Q: What is the target, and how does the starting design sit on it?

A: The target is the YdaF protein from Weissella, and the binder is a 64-residue minibinder. Every structure and binding effect discussed here is computed, not measured.

Q: Here is the target: MGELKTRLANLTQFESERLVMRHAVETDAADMYELFHDPEVTRWIHVPVPESVAETLEYSIRRYHLADPLGKYVLIEKASGKMIGSIDIRLTEKNASAETGYVLNHDYWGAGYMTEALKAVIRVGFEQLGLHRIESYHAPANAASGRVMQRAGMTYEGRLRDYERLPNGTFVDSNVYSILKTEYDH

And the starting design: MKLILKPTMTVEEIKEEISRFFKANGLPDKELAQVFDIFKVLDLSSEEGLQVVIELVYKFKARN

Structure prediction before any mutation:
Amino acid sequence: MGELKTRLANLTQFESERLVMRHAVETDAADMYELFHDPEVTRWIHVPVPESVAETLEYSIRRYHLADPLGKYVLIEKASGKMIGSIDIRLTEKNASAETGYVLNHDYWGAGYMTEALKAVIRVGFEQLGLHRIESYHAPANAASGRVMQRAGMTYEGRLRDYERLPNGTFVDSNVYSILKTEYDH
Amino acid sequence: MKLILKPTMTVEEIKEEISRFFKANGLPDKELAQVFDIFKVLDLSSEEGLQVVIELVYKFKARN
Repeated sequence: MGELKTRLANLTQFESERLVMRHAVETDAADMYELFHDPEVTRWIHVPVPESVAETLEYSIRRYHLADPLGKYVLIEKASGKMIGSIDIRLTEKNASAETGYVLNHDYWGAGYMTEALKAVIRVGFEQLGLHRIESYHAPANAASGRVMQRAGMTYEGRLRDYERLPNGTFVDSNVYSILKTEYDH
Repeated sequence: MKLILKPTMTVEEIKEEISRFFKANGLPDKELAQVFDIFKVLDLSSEEGLQVVIELVYKFKARN
């Protein structure tokens, strides 16, 4: 049980065919700023968006990624060395489960990168961390995110009513997908 | 051309070196402005702060 958190802390890097998933470093600031300066990317993100590279370094990298790196990864495209997205693993240790969320640079959509990254998280989550269940959520209107989850082999479980409270105070539904270790092994 | 930054340089000297590097490599003014923007959250009198600047500049060079 404390072993899941320790295993996740030891998982500092993992890979897929085209991507390296690693913890953020300060020199990711310009790529991370580029990632979040696009309204198409930020439409579904409910946190303040940095308005400069300096804000990205201070707020997103130092105060978020570096302050608590556990389960937080950036996606590095192997061919270019560019940081093109992020993905995370958030444990519920008592249940041997995790939630994962992700974002991808708009210029890299449509080439299967997000599905590839999600499959890599599923693989390390079951094979290295010993999870039983991995889940992810998306806004119902964000159909592309749901397709990523389907392509990664996850099962639709339902639409949760008023599951998320937005910063503006409104409540919105979330669709939930999951995959079980027993499904992964099969 | 190598970019050489030292902790003993003034901020103005650092900006001049980076500007020369950008001009010599045909790099865009937008990216130069982004490099200068990071200065306000770094200690440019430390080797660690300068390393962040150097690595950012070379990331821009590699992409252009």

Which residues meet?

A: Binder helix 2 lies against target V53, A54 and L57. Binder helix 3 meets target T27 and A30, with binder K59 and R63 forming salt bridges to target D28 and D31, respectively.

Q: The first mutant is L56W. Binder L56, in helix 3, only grazes target T27 and A30. What does tryptophan do?

A: It is predicted to impair binding. No reliable bound arrangement emerges, perhaps because the large ring lacks room.

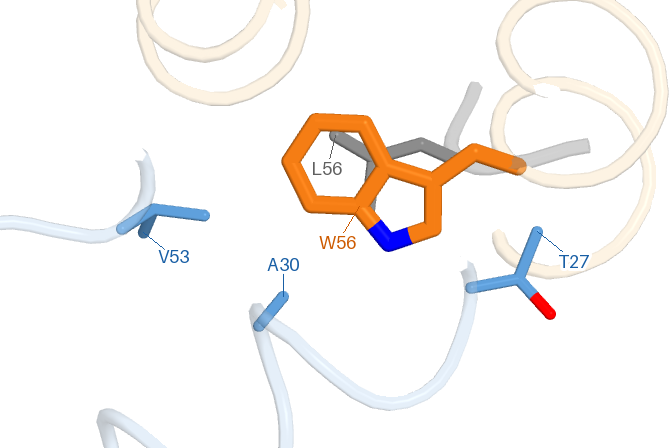
L56W near target T27, A30 and V53, with the old side chain gray, the new one orange and target residues blue. Each close-up shows one of several predicted models, with close polar atoms joined by dashes; the text goes by what most predictions agree on, which may be fewer bonds.

Q: And L56G, which removes that same side chain?

A: The calculation disfavors it too, leaving the binder's placement uncertain. Glycine gives up packing and tends to destabilize helices, and either could matter.

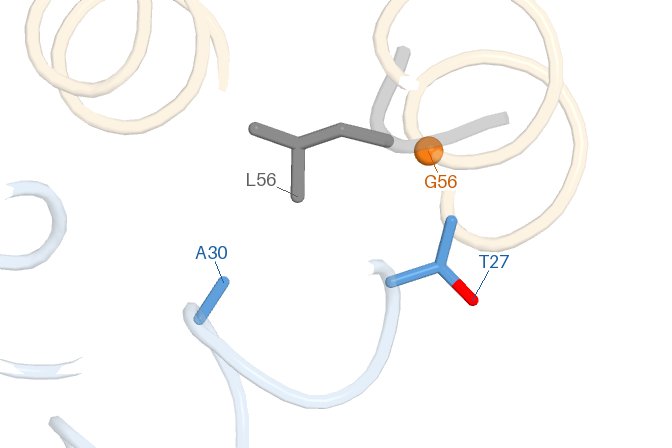
L56G beside target T27 and A30.

Q: Binder I38, in helix 2, rests on target L57, while loop residue L42 brushes target E26, L57 and R62. What about I38M with L42K?

A: The pair is predicted to be harmful. With no dependable complex to inspect, neither mutation can be singled out.

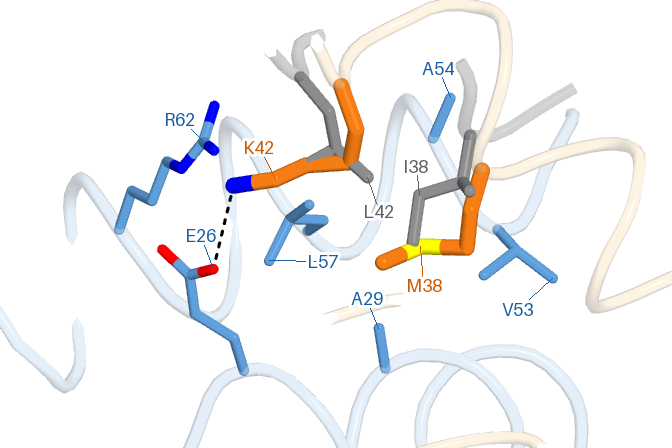
I38M and L42K with target E26, A29, V53, A54, L57 and R62.

Q: Binder Q34, in helix 2, leans on target V53. How does Q34Y fare?

A: It is predicted to improve binding greatly, and this mutant becomes the working design. The tyrosine reaches target A30 and Y33 as well as V53, so its ring probably covers a nonpolar patch that glutamine leaves open. Binder K30 also gains a salt bridge to target E34, and binder R63 settles against target K82.

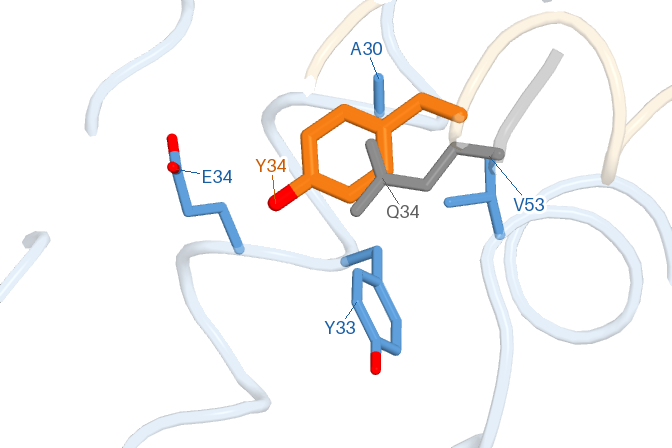
Q34Y among target A30, Y33, E34 and V53.

Q: Binder D37, in helix 2, now touches target V53 and hydrogen-bonds to the backbone of V53 and A54. What follows from D37K?

A: It is computed to be very unfavorable, with no convincing fit. Aspartate can accept hydrogen bonds from backbone NH groups at the start of a helix, a job lysine presumably cannot take over.

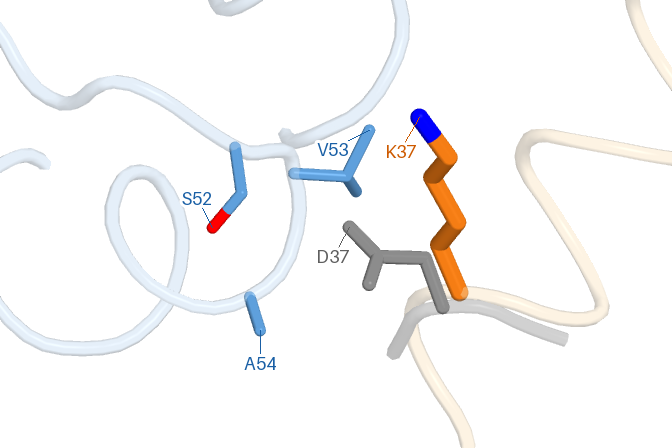
D37K near target S52, V53 and A54.

Q: The next mutant pairs D37L, at that same site, with K59R. Binder K59 bonds to the backbone of target T27 and pairs with target D28 and D31, close to positively charged R22. What happens?

A: Together they are predicted to impair binding severely, and the docking is unresolved. Leucine cannot make the aspartate's hydrogen bonds, but this mutant cannot separate the two effects.

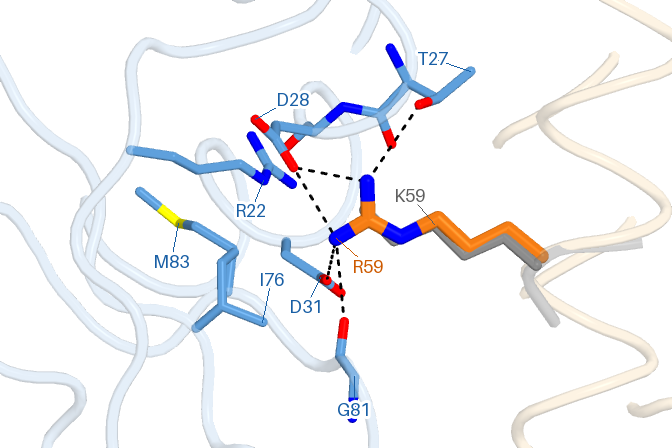
K59R with target R22, T27, D28, D31 and G81.

Q: What about E31Q with I38M? Binder E31, in helix 2, has no lasting target contact, and binder I38 lies against target V53 and L57.

A: The calculation favors this pair, so both mutations join the working design. Binder Q31 still has no consistent partner, M38 meets target A29 and V53, and binder L42 now rests on target L57. Flexible methionine may fit better, or losing a negative charge may help near an acidic surface. In hindsight, L42K looks the likelier problem in the earlier pair, though the background differed.

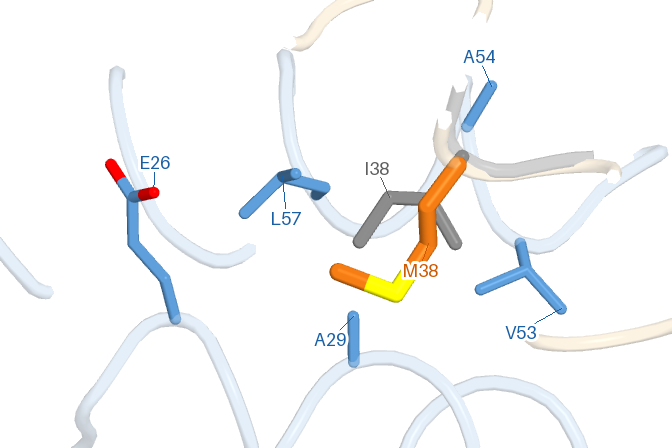
I38M with target A29, V53 and L57.

Q: Binder D37 still holds the backbone of target V53 and A54. How does D37W do?

A: It is predicted to be very harmful, and no trustworthy complex forms in the model. Like lysine and leucine, tryptophan lacks the compact hydrogen-bond acceptor this site seems to need.

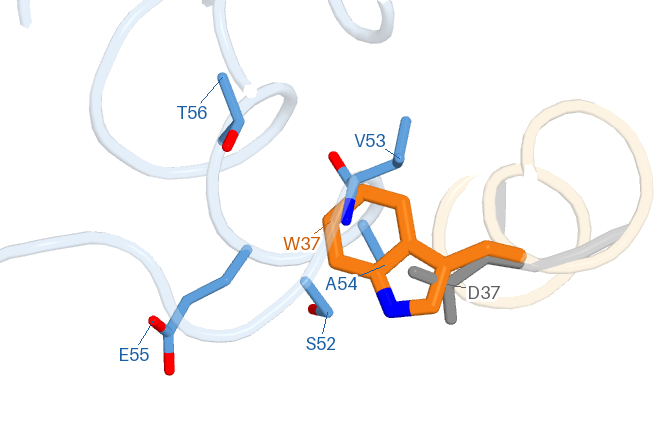
D37W laid onto the earlier design's pose, near target S52, V53 and A54.

Q: Binder Y34 contacts target A30, Y33, E34 and V53, with a hydrogen bond to E34. Binder V52, in helix 3, skims target E26 and T27. What about Y34W with V52I?

A: This mutant is strongly disfavored by the calculation. Tryptophan keeps the same neighbors but lacks the hydrogen bond, while isoleucine presses on target E26. The lost bond or the added bulk at either site could be responsible.

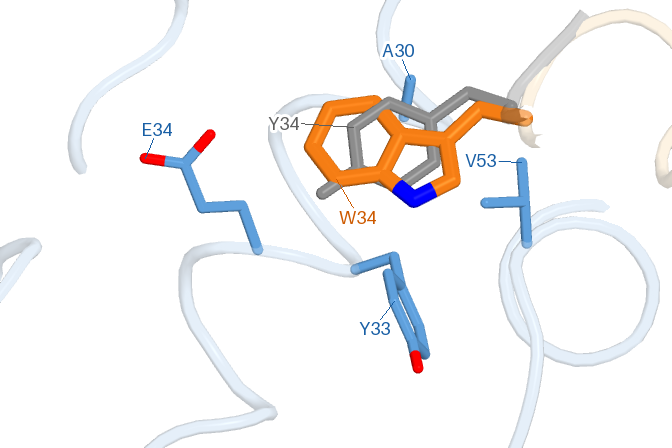
Y34W among target A30, Y33, E34 and V53.

Q: Binder L56 now sits against target T27. What does L56F do?

A: It is predicted to impair binding sharply, and the binder finds no clear seat. With tryptophan and glycine also disfavored, the position appears to suit a medium-sized aliphatic side chain.

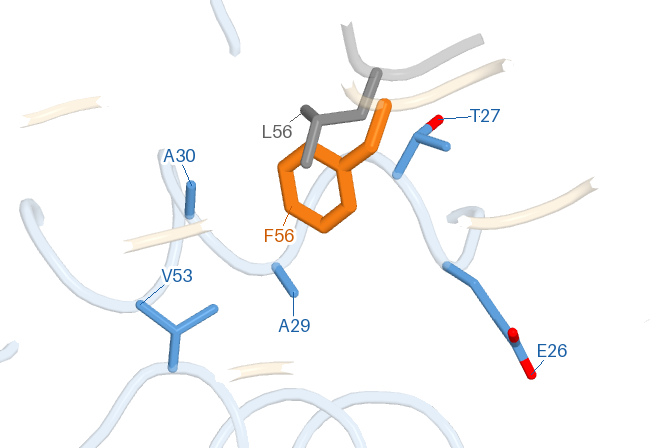
L56F near target E26, T27, A29, A30 and V53.

Q: Binder V41, in helix 2, touches target A54 and L57, and its backbone bonds to target R62. What if V41E comes with V52A, trimming the valine that skims target E26 and T27?

A: The combination is computed to be highly unfavorable, with no credible placement. A charge against nonpolar residues near target E58 is a plausible cause, though V52A may contribute.

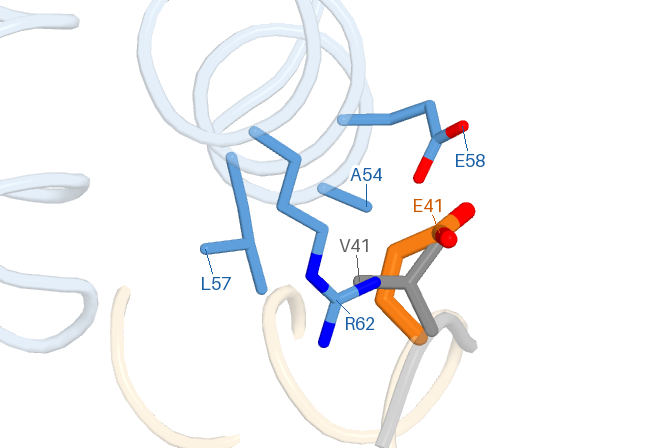
V41E near target A54, L57, E58 and R62.

Q: In helix 3, binder E55 only grazes target T27, while binder R63 pairs with target D31 and lies along K82 despite their like charges. What about E55I with R63Q?

A: They are predicted to be very harmful. Isoleucine gains packing with target T27, but glutamine only brushes target D31, S80, G81 and K82. The missing salt bridge may explain it, although neither mutation is seen alone.

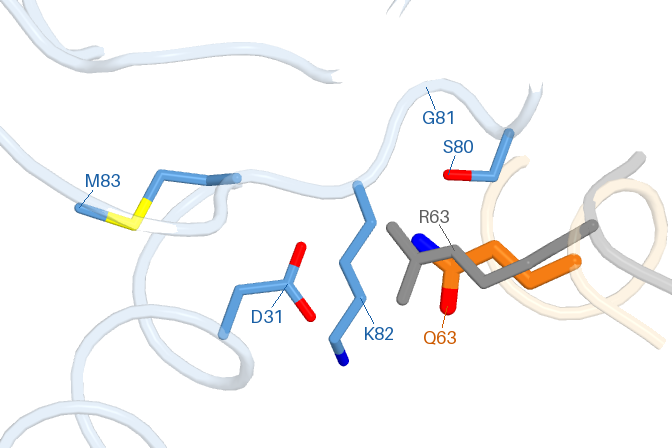
R63Q near target D31, S80, G81 and K82.

Q: Binder L42 rests on target L57. What is the effect of L42S?

A: The calculation disfavors it. Serine keeps no regular contact, binder M38 shifts from target A29 to L57, and binder Y34 loses its hold on target E34. The leucine seems to help seat the neighboring helix.

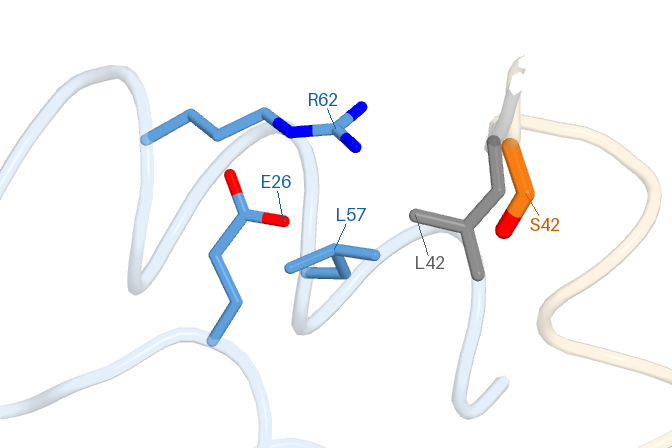
L42S near target E26, L57 and R62.

Q: Binder K59 hydrogen-bonds to target T27 and pairs with D28, while binder F60 lightly touches target A30. How do K59Q and F60M fare together?

A: They are predicted to impair binding greatly. Glutamine only skims target T27, methionine adds nothing at A30, and binder Y34 loses its bond to target E34. Removing the positive charge is a likely cause, though F60M cannot be cleared.

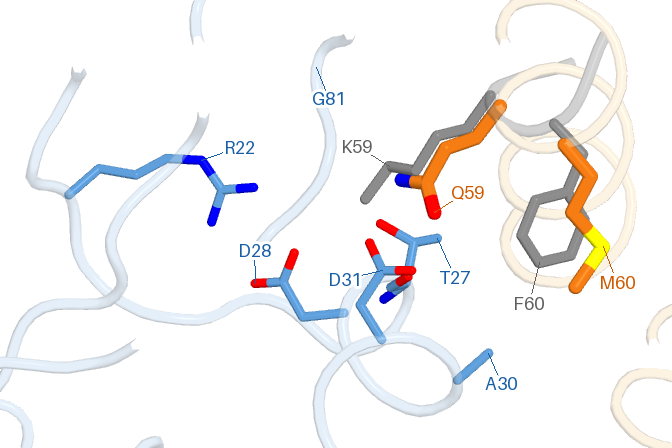
K59Q and F60M with target T27, D28, A30 and D31.

Q: What about V41L with E55Q? Binder V41 meets target A54, L57 and R62, and binder E55 grazes target T27.

A: This mutant is computed to be very unfavorable. Leucine keeps valine's contacts and adds target E58, and glutamine still grazes T27, but binder L42 comes off target L57. Crowding is possible, yet the contacts hardly explain so large an effect.

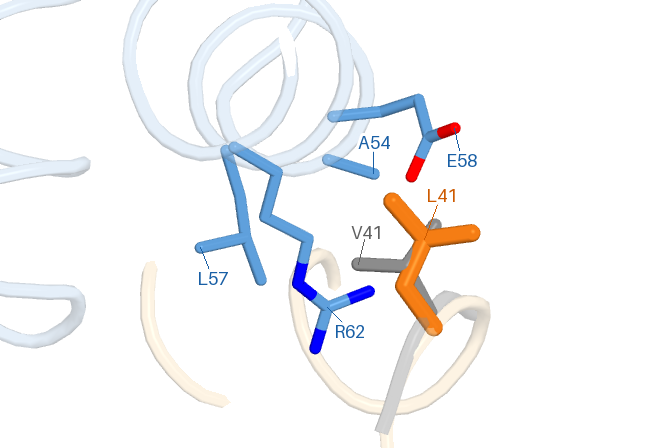
V41L near target A54, L57, E58 and R62.

Q: And K59R alone, replacing the lysine that holds target T27 and D28 near R22?

A: It is predicted to be helpful and enters the working design. Arginine keeps those interactions, lies closer against target T27, and adds a salt bridge to D31 and a hydrogen bond to the G81 backbone. Its broad charged group can probably serve more partners at once, outweighing repulsion from target R22. That points to D37L as the trouble in their earlier pairing.

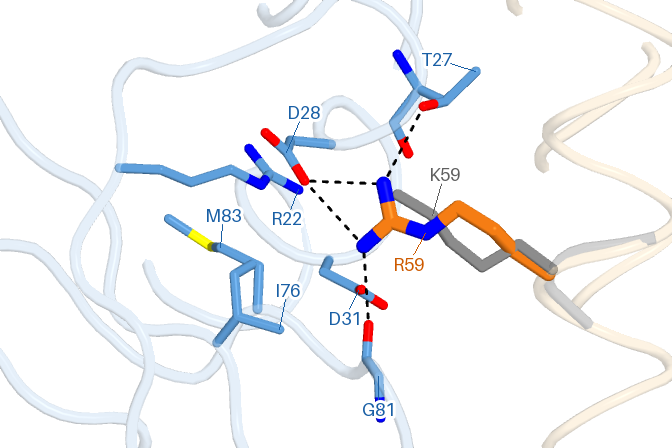
K59R with target R22, T27, D28, D31 and G81.

Q: Which design is best overall?

A: The one carrying E31Q, Q34Y, I38M and K59R. It is predicted to bind far better than the start, with a confidently modelled interface.

Its sequence is: MKLILKPTMTVEEIKEEISRFFKANGLPDKQLAYVFDMFKVLDLSSEEGLQVVIELVYRFKARN

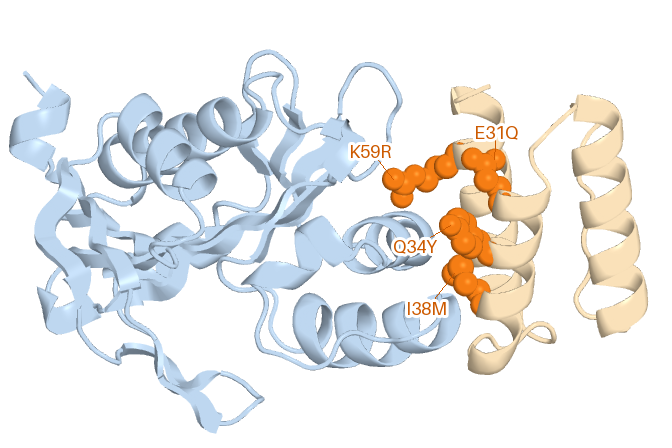
The final complex, with the target pale blue, the binder pale orange and side chains that differ from the start as orange spheres.

Q: What does this target want from a binder?

A: On helix 2, the predictions favor tyrosine at binder position 34 over target A30, Y33 and V53, and aspartate at 37 against the backbone of target V53 and A54. Binder M38, V41 and L42 supply nonpolar cover for target A29, V53, A54 and L57, though support for methionine comes only alongside E31Q. On helix 3, they favor leucine at 56 against target T27, and arginines at 59 and 63 facing target D28 and D31.

They disfavor replacing binder D37, putting aromatics or glycine at 56, and placing polar residues at 42. With less certainty, since these mutations come in pairs, they also argue against tryptophan at 34, charge or extra bulk at 41, and losing the positive charge at 59 or 63.